The target is a MOSC domain-containing protein from unclassified Nocardioides, possibly a single domain of it, and the binder is a nanobody; each chain is numbered sequentially from its first residue.

Target sequence: MPQFAFDIADVVDLGDDHEGITLIGPPIGTSGGLEIGDTLLVPTVEGDHTPCECVGFPLVDLGPERASWVRVSVGGVMLDEVLVGARATRQA

Starting nanobody, the first baseline: QVQLVESGGGVVQPGRSLRLSCAASGSVSSISVVGWYRQAPGKQRELVASIHIDRRKINYADSVKGRFTISRDNSKNTMYLQMNSLKPEDTAVYYCYAVVISTSGSGIKRNADYWGQGTQVTVSS

Modelled complex:
Amino acid sequence: MPQFAFDIADVVDLGDDHEGITLIGPPIGTSGGLEIGDTLLVPTVEGDHTPCECVGFPLVDLGPERASWVRVSVGGVMLDEVLVGARATRQA
Amino acid sequence: QVQLVESGGGVVQPGRSLRLSCAASGSVSSISVVGWYRQAPGKQRELVASIHIDRRKINYADSVKGRFTISRDNSKNTMYLQMNSLKPEDTAVYYCYAVVISTSGSGIKRNADYWGQGTQVTVSS
Repeated sequence: MPQFAFDIADVVDLGDDHEGITLIGPPIGTSGGLEIGDTLLVPTVEGDHTPCECVGFPLVDLGPERASWVRVSVGGVMLDEVLVGARATRQA
Repeated sequence: QVQLVESGGGVVQPGRSLRLSCAASGSVSSISVVGWYRQAPGKQRELVASIHIDRRKINYADSVKGRFTISRDNSKNTMYLQMNSLKPEDTAVYYCYAVVISTSGSGIKRNADYWGQGTQVTVSS
């Protein structure tokens, strides 16, 4: 089965009360999901992928049209390092 | 908003050099990363070179190390890619790329990215 993935549409830092940075985007397919402690391979502006730990799932209101979008906070990458528009994939 | 305009592409023979320019305009003071990507027909877009401005870090794809040099001129808000020892494999559309960190009224910071329209580089004998 394909690994869980989503295309990164937005990257935000939600501030002091939230660990890590938050990746937002539509999921690819319907299989699997993300849990705290999972490793997400995050595309970077340096042309590689960085393994990042999923640390939270903040409640971000994206409206009804995007209710199914991924909202995941990750550690191990900086806000300006993430390549928006590229695909993040859960590592098995 | 940031607008990016590439120039300097063209057709050259293998072993020759080209210099690409990327002029940035608009809200340029918040640019955090600038760089060059390229996309050849039938291939995925790939990094060529990038500058992390605050970290003063320059990064190159392995395929261009030692041949390409990225630089910028802050007084002109312009980034350059000097491409030496060009090979047919360097043939691609080259895109200028910028990351801007914006802050909303609520203090939320966002990675906003901008891309140029691309400039064609063709290396052929």

Nothing here was measured in a lab: the structures are computed models, and each effect on binding was called from a structure prediction model's own score for the interface.

The first variant was p.Ile101Leu, in CDR3. In the baseline, Ile101 packed against the target's Leu79 and Asp80. The mutation was predicted to diminish binding strongly, so the baseline stayed as it was. The model could not place Leu101 reliably, which leaves no new contacts to read. Isoleucine and leucine are alike in size and polarity, so the scale of the drop goes unexplained.

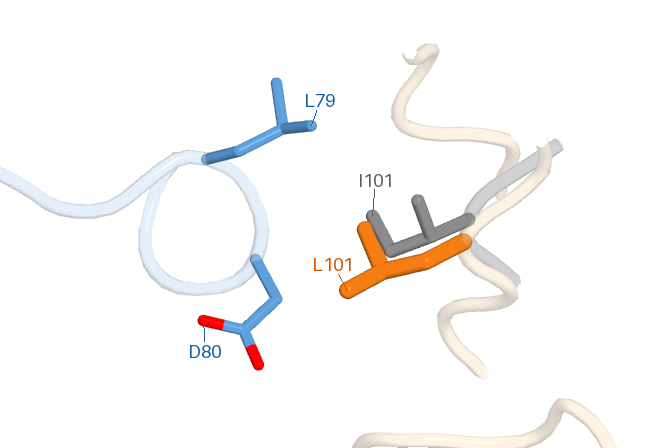
Close-up of p.Ile101Leu with target residues Leu79 and Asp80; the old side chain is gray, the new one orange and the target blue. In every panel, a dashed line is a polar contact in that particular model; the text follows the consensus of the predictions, so the two can differ.

Next came a CDR3 pair, p.Val99Lys + p.Asn111Val. Val99 had packed on the target's Asp80. Asn111 paired backbone to backbone with Val11, while its side chain hydrogen-bonded to the backbone of Leu79 and Val82 and touched Val11, Leu79 and Val84. Together the mutations were predicted to diminish binding, and the baseline was kept. Lys99 still lay on Asp80 and gained a hydrogen bond to the backbone of Val82. Val111 kept the backbone pairing but lost both side-chain hydrogen bonds, probably because valine has no polar group to make them. The pair doesn't tell us how to split the blame.

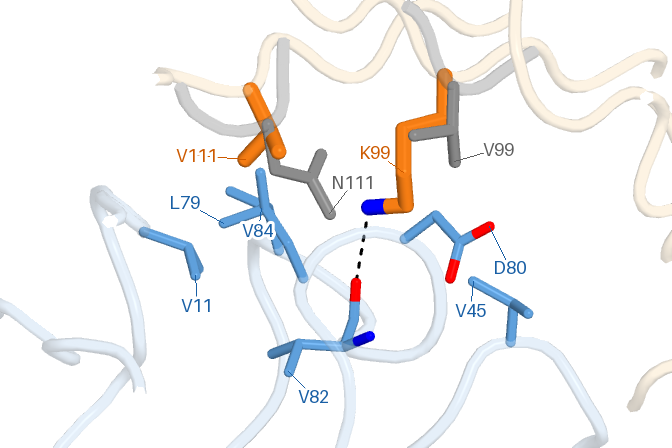
Close-up of p.Val99Lys and p.Asn111Val with target residues Val11, Val45, Leu79, Asp80, Val82 and Val84.

Position 111 came up again in p.Lys109His + p.Asn111Ile. Lys109, also in CDR3, made a backbone-to-backbone hydrogen bond with the target's Asp13; Asn111 had the contacts just described. This variant was predicted to diminish binding by a large margin, and the baseline did not move. Neither new side chain was placed with confidence. Isoleucine, like valine, cannot replace asparagine's side-chain hydrogen bonds, which may be part of the story, but histidine changed at the same time.

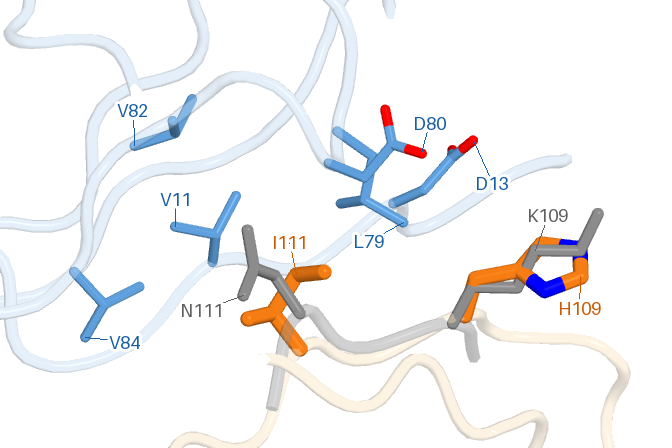
Close-up of p.Lys109His and p.Asn111Ile with target residues Val11, Asp13, Leu79, Asp80, Val82 and Val84.

Then a single mutation near the end of CDR3, p.Asp113Gly. Asp113 had packed against the target's Val84. Here the model predicted a boost to binding, and Gly113 entered the baseline. Glycine made only slight contact with Val84, so the gain did not come from a new touch at that spot. A likely reason is that a charged side chain no longer sat against a greasy valine. Elsewhere, Arg55 added a salt bridge to the target's Glu81, and Tyr37 a hydrogen bond to the backbone of Thr44.

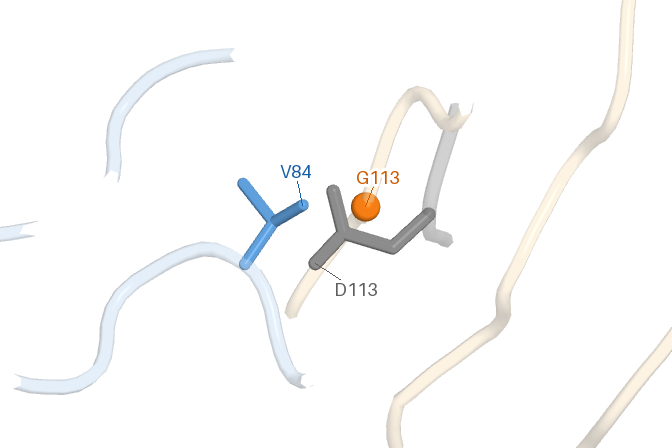
Close-up of p.Asp113Gly with target residue Val84.

On that new baseline, CDR2 was mutated: p.His52Phe. His52 had made only marginal contact with the target's Val45, Glu46 and Asp80. Binding was predicted to be essentially unchanged, and His52 stayed in the baseline. Phe52 did pack on those three residues and on Glu81, but Tyr37 lost its hydrogen bond to Thr44, which may have offset the added contact.

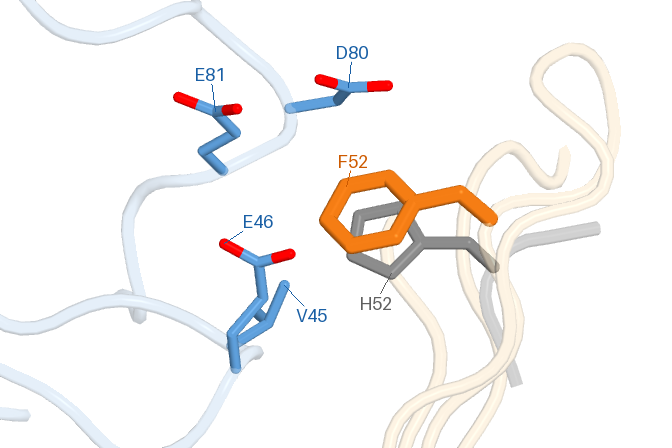
Close-up of p.His52Phe with target residues Val45, Glu46, Asp80 and Glu81.

Back to Asn111, this time alone, with p.Asn111Tyr. In the current baseline Asn111 still had its backbone pairing with Val11, its side-chain hydrogen bonds to the backbone of Leu79 and Val82, and its packing on Leu79. The model predicted that tyrosine would sharply diminish binding, so asparagine remained. No reliable position emerged for Tyr111. Tyrosine is much bulkier than asparagine, and the site may not have room for it.

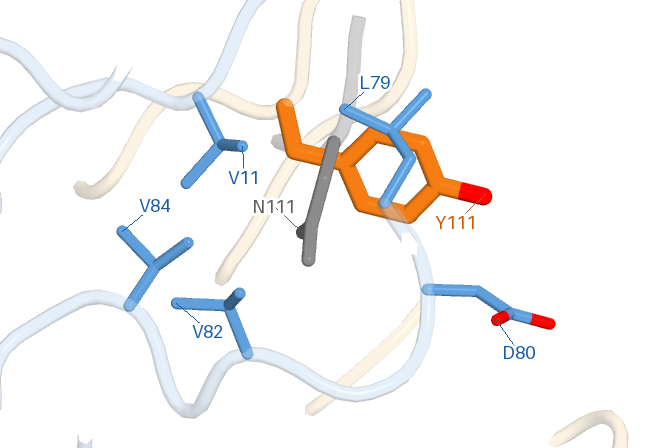
Close-up of p.Asn111Tyr with target residues Val11, Leu79, Asp80, Val82 and Val84.

The following variant was p.Arg110Val + p.Gly113Gln. Arg110, in CDR3, packed on the target's Asp10 and Val12 and formed a salt bridge with Asp10; Gly113 was barely in contact with Val84. The two mutations together were predicted to diminish binding, and neither was carried forward. Gln113 actually gained hydrogen bonds to the backbone of Val82 and Val84 and packed on Leu83 and Val84. Val110 kept only Val12. Losing the charge pair with Asp10 is a plausible reason, though the pair was not separated.

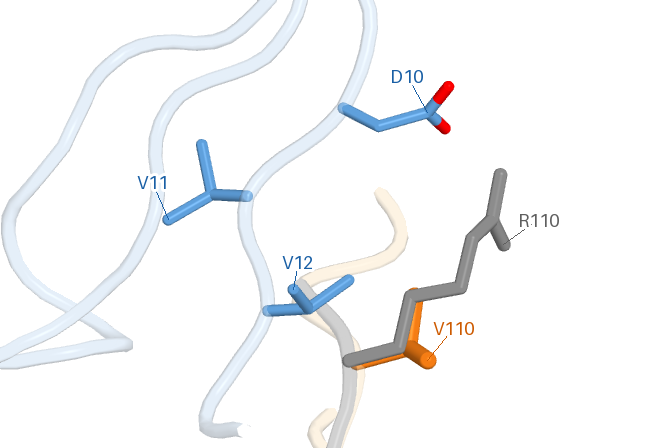
Close-up of p.Arg110Val with target residues Asp10, Val11 and Val12.

Now p.Asn59Gln + p.Lys109Tyr. Asn59, in CDR2, packed on the target's Glu46, and Lys109 held its backbone pairing with Asp13. Predicted binding fell heavily, and the baseline stood. Gln59 made only faint contact with Glu46, while Tyr109 preserved the backbone pairing. Those modest changes do not account for so large a drop.

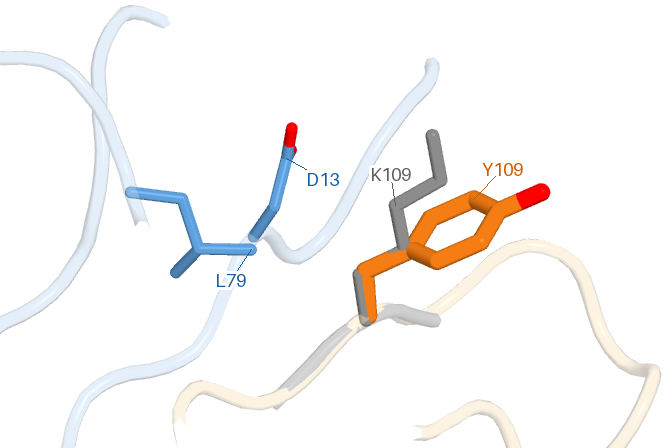
Close-up of p.Lys109Tyr with target residues Asp13 and Leu79.

In p.Val33Arg + p.Ile108Leu, Val33 of CDR1 had packed on the target's Val45, and Ile108 of CDR3 had only light contact with Asp13 and Leu14. The variant was predicted to diminish binding, leaving the baseline alone. That is instructive, because Arg33 gained a great deal: salt bridges to Glu46 and Asp80, a hydrogen bond to the backbone of Asp80, and packing on Val45, Asp80 and Glu81. Leu108 packed on Leu14. But Arg55 lost its salt bridges to Asp80 and Glu81, and Ser32 its hydrogen bond to Asp80. Perhaps the new arginine simply competed for the same acids.

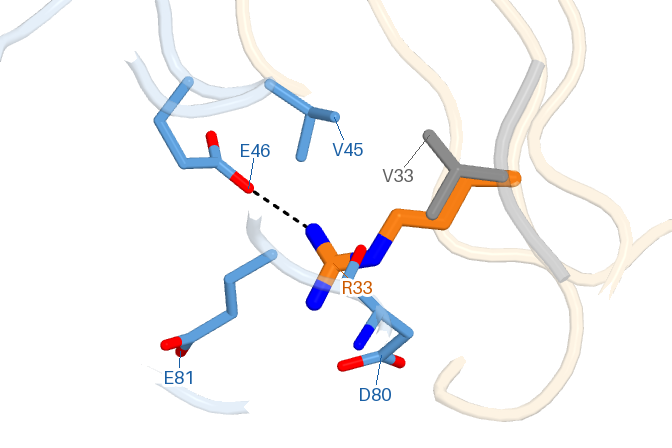
Close-up of p.Val33Arg with target residues Val45, Glu46, Asp80 and Glu81.

Leucine at 108 returned in p.Arg55Ile + p.Ile108Leu. Arg55, in CDR2, bridged the target's Asp80 and Glu81; Ile108 was as before. Again the prediction was diminished binding, with no change to the baseline. Ile55 made no lasting contact, and Leu108 again packed on Leu14. An uncharged isoleucine cannot pair with two acids, which probably hurt, but leucine's share is unknown.

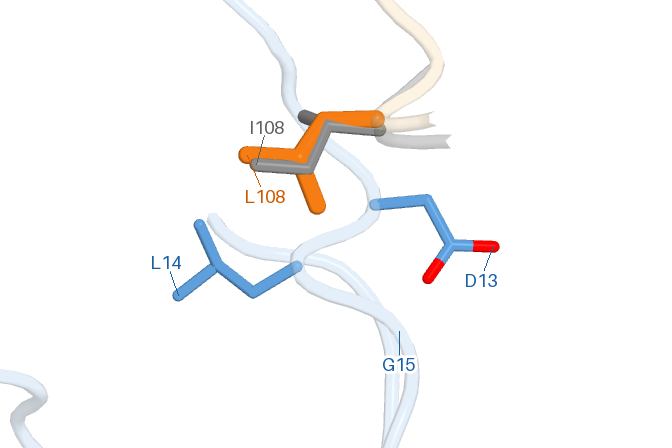
Close-up of p.Ile108Leu with target residues Asp13, Leu14 and Gly15.

The next pair was p.Ser32Asp + p.Tyr97Thr. Ser32, in CDR1, hydrogen-bonded to the target's Asp80. Tyr97, in CDR3, packed on Val45 and Leu83 and hydrogen-bonded to the backbone of Val45. Binding was predicted to be diminished, and both original residues were retained. Neither Asp32 nor Thr97 held a steady contact. Placing a negative charge near Asp80 would be expected to repel, though how much each mutation cost cannot be told.

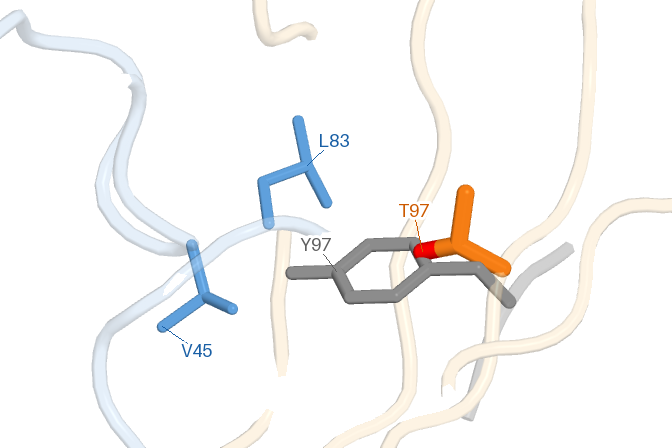
Close-up of p.Tyr97Thr with target residues Val45 and Leu83.

With p.Lys57Tyr + p.Lys109Arg, two lysines changed. Lys57, in CDR2, made a salt bridge with the target's Glu46, and Lys109 paired through its backbone with Asp13. The model predicted no real change in binding, so the lysines stayed. Tyr57 swapped the salt bridge for a hydrogen bond and packing on Glu46. Arg109 kept the backbone pairing, added a salt bridge to Asp13 and packed on Leu79. The lost and gained charge pairs may roughly have cancelled.

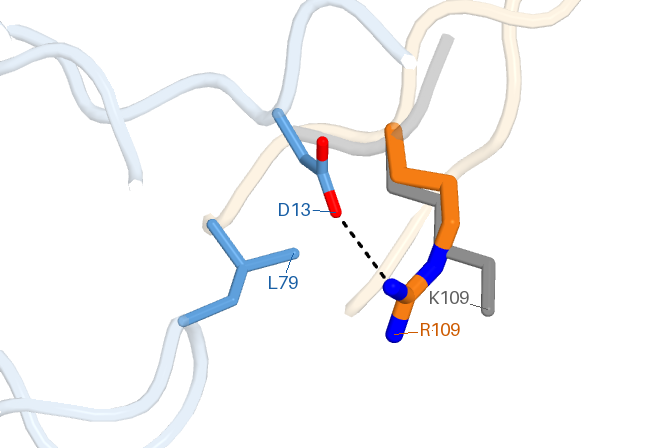
Close-up of p.Lys109Arg with target residues Asp13 and Leu79.

Position 113 was then revisited alone: p.Gly113Val. Gly113 had only slight contact with the target's Val84. Predicted binding was again about level, and glycine was kept. Val113 packed on Leu83 and Val84, a natural match of greasy side chains, but Lys57 lost its salt bridge to Glu46, which may have balanced the gain.

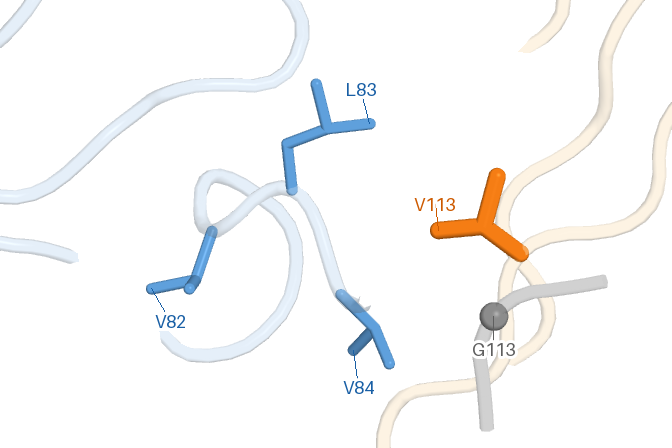
Close-up of p.Gly113Val with target residues Val82, Leu83 and Val84.

Tyrosine at 57 reappeared in p.Lys57Tyr + p.Arg110Met. Lys57 bridged the target's Glu46; Arg110 bridged Asp10 and packed on Asp10 and Val12. The prediction was a steep loss of binding, and the baseline held. Tyr57 made the same contacts with Glu46 as before, whereas Met110 kept Val12 and lost Asp10. Since Tyr57 had been tolerated alongside Arg109, suspicion leans towards the lost charge at 110, without proving it.

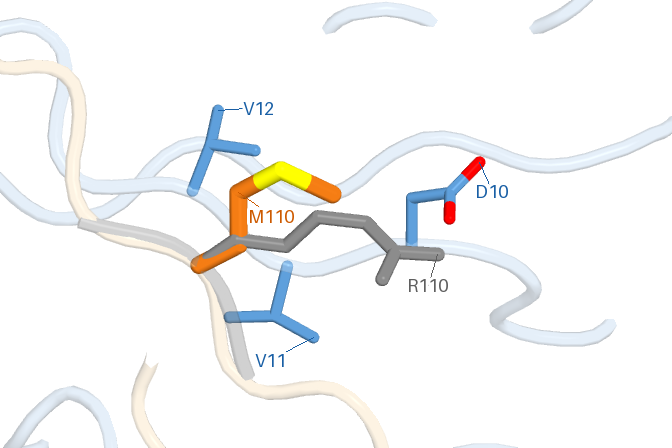
Close-up of p.Arg110Met with target residues Asp10, Val11 and Val12.

Then p.Tyr97Trp + p.Asn111Ile. Tyr97 packed on the target's Val45 and Leu83 and hydrogen-bonded to the Val45 backbone; Asn111 had its hydrogen bonds to Val11, Leu79 and Val82. This variant was predicted to diminish binding severely, and was not adopted. Neither new side chain could be placed with confidence. Isoleucine's lack of a polar group may have contributed, but tryptophan's part is unresolved.

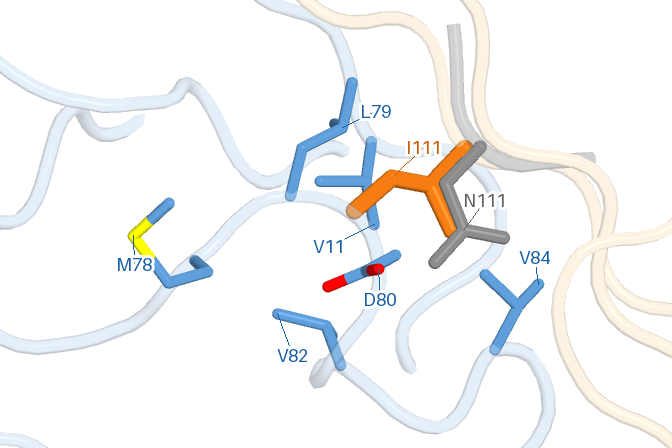
Close-up of p.Asn111Ile, with the variant laid onto the earlier design's pose, and target residues Val11, Met78, Leu79, Asp80, Val82 and Val84.

In p.Val99Ile + p.Arg110Asn, Val99 packed on the target's Asp80 and Arg110 had its salt bridge to Asp10. The pair was predicted to diminish binding, so the baseline carried on unchanged. Ile99 rested on Asp80 just as valine had. Asn110 touched only Val12; being neutral, it could not replace the salt bridge, a likely part of the loss.

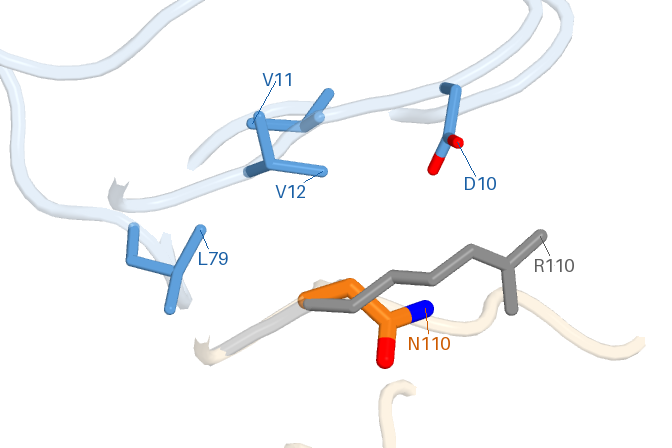
Close-up of p.Arg110Asn with target residues Asp10, Val11, Val12 and Leu79.

Phenylalanine at 52 came back with a partner: p.His52Phe + p.Lys57Arg. His52 grazed the target's Val45, Glu46 and Asp80, and Lys57 bridged Glu46. Together they were predicted to boost binding, and both joined the baseline. Phe52 packed on Val45, Glu46, Asp80 and Glu81, as it had alone. Arg57 bridged both Glu46 and Glu81, and that second acidic partner may explain the gain. Phe52 alone had made no difference, but Arg57 was never tried alone, so the two may work jointly.

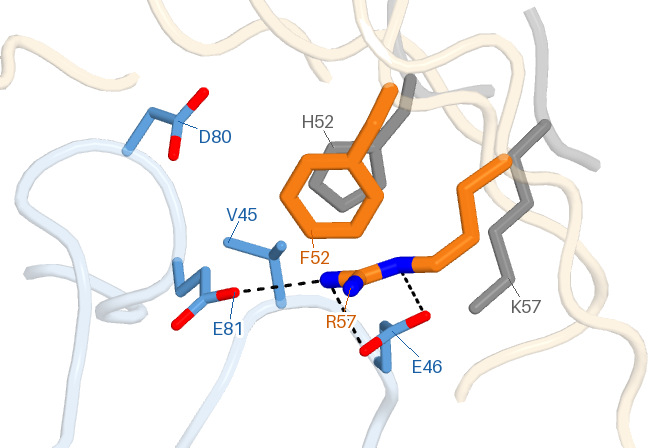
Close-up of p.His52Phe and p.Lys57Arg with target residues Val45, Glu46, Asp80 and Glu81.

The last variant was p.Ser102Thr + p.Gly113Leu, both in CDR3. In this baseline neither Ser102 nor Gly113 held a steady contact with the target. Binding was predicted to be boosted once more, and both mutations were taken into the baseline. Thr102 still touched nothing on the target. Leu113 packed on Val84, a greasy side chain on a greasy neighbor, which probably helped, though threonine's contribution was not isolated. Tyr37 and Tyr97 also gained hydrogen bonds to the backbone of Gly47 and Val45.

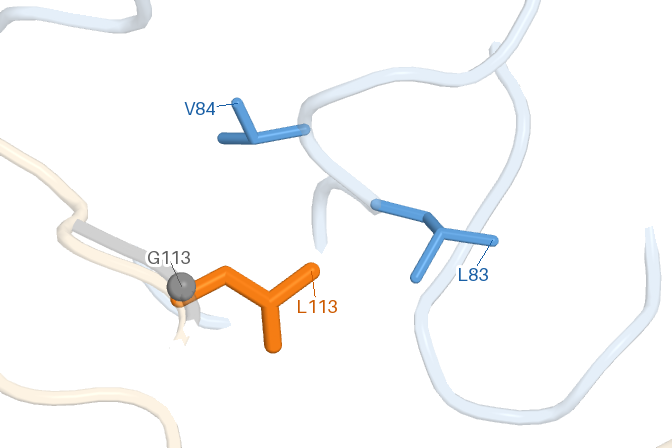
Close-up of p.Gly113Leu with target residues Leu83 and Val84.

That variant was the best overall, with much stronger predicted binding than the starting nanobody. It carries Phe52, Arg57, Thr102 and Leu113.

Final nanobody: QVQLVESGGGVVQPGRSLRLSCAASGSVSSISVVGWYRQAPGKQRELVASIFIDRRRINYADSVKGRFTISRDNSKNTMYLQMNSLKPEDTAVYYCYAVVITTSGSGIKRNALYWGQGTQVTVSS

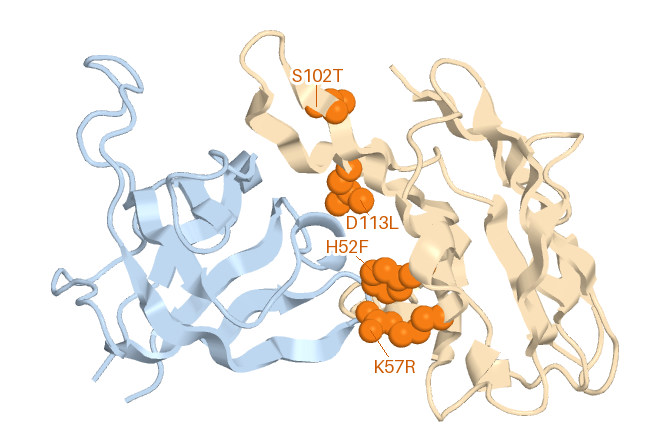
The whole final complex, with the target pale blue, the binder pale orange and the side chains that differ from the start shown as orange spheres.

So what does this target want from a binder? The predictions favor positive charge opposite its acids: Arg110 for Asp10, Arg55 for Asp80 and Glu81, and arginine at 57 for Glu46 and Glu81. All three replacements of Arg110 lost the salt bridge and came with weaker predicted binding, though always beside a second mutation. Extra charge is not automatically useful, as Arg33 showed, and a negative residue at 32, facing Asp80, looks unwise.

CDR3 needs more exact side chains. Asn111 is best kept for its hydrogen bonds to the target's backbone: tyrosine failed alone in the predictions, and valine and isoleucine failed in pairs. Ile101 did not tolerate even leucine. Tyr97 is the safer choice against Val45 and Leu83, since threonine and tryptophan both appeared in losing pairs. At 113, beside Val84, the predictions favor losing the aspartate; leucine came with a further gain, while valine merely matched glycine.

Some positions remain open. Arginine at 109 was tolerated alongside Tyr57, whereas histidine and tyrosine there appeared only in variants with large predicted losses. The mutations at 59, 99 and 108 were only ever tested in losing pairs, so keeping the original residues is the cautious course, not a proven rule.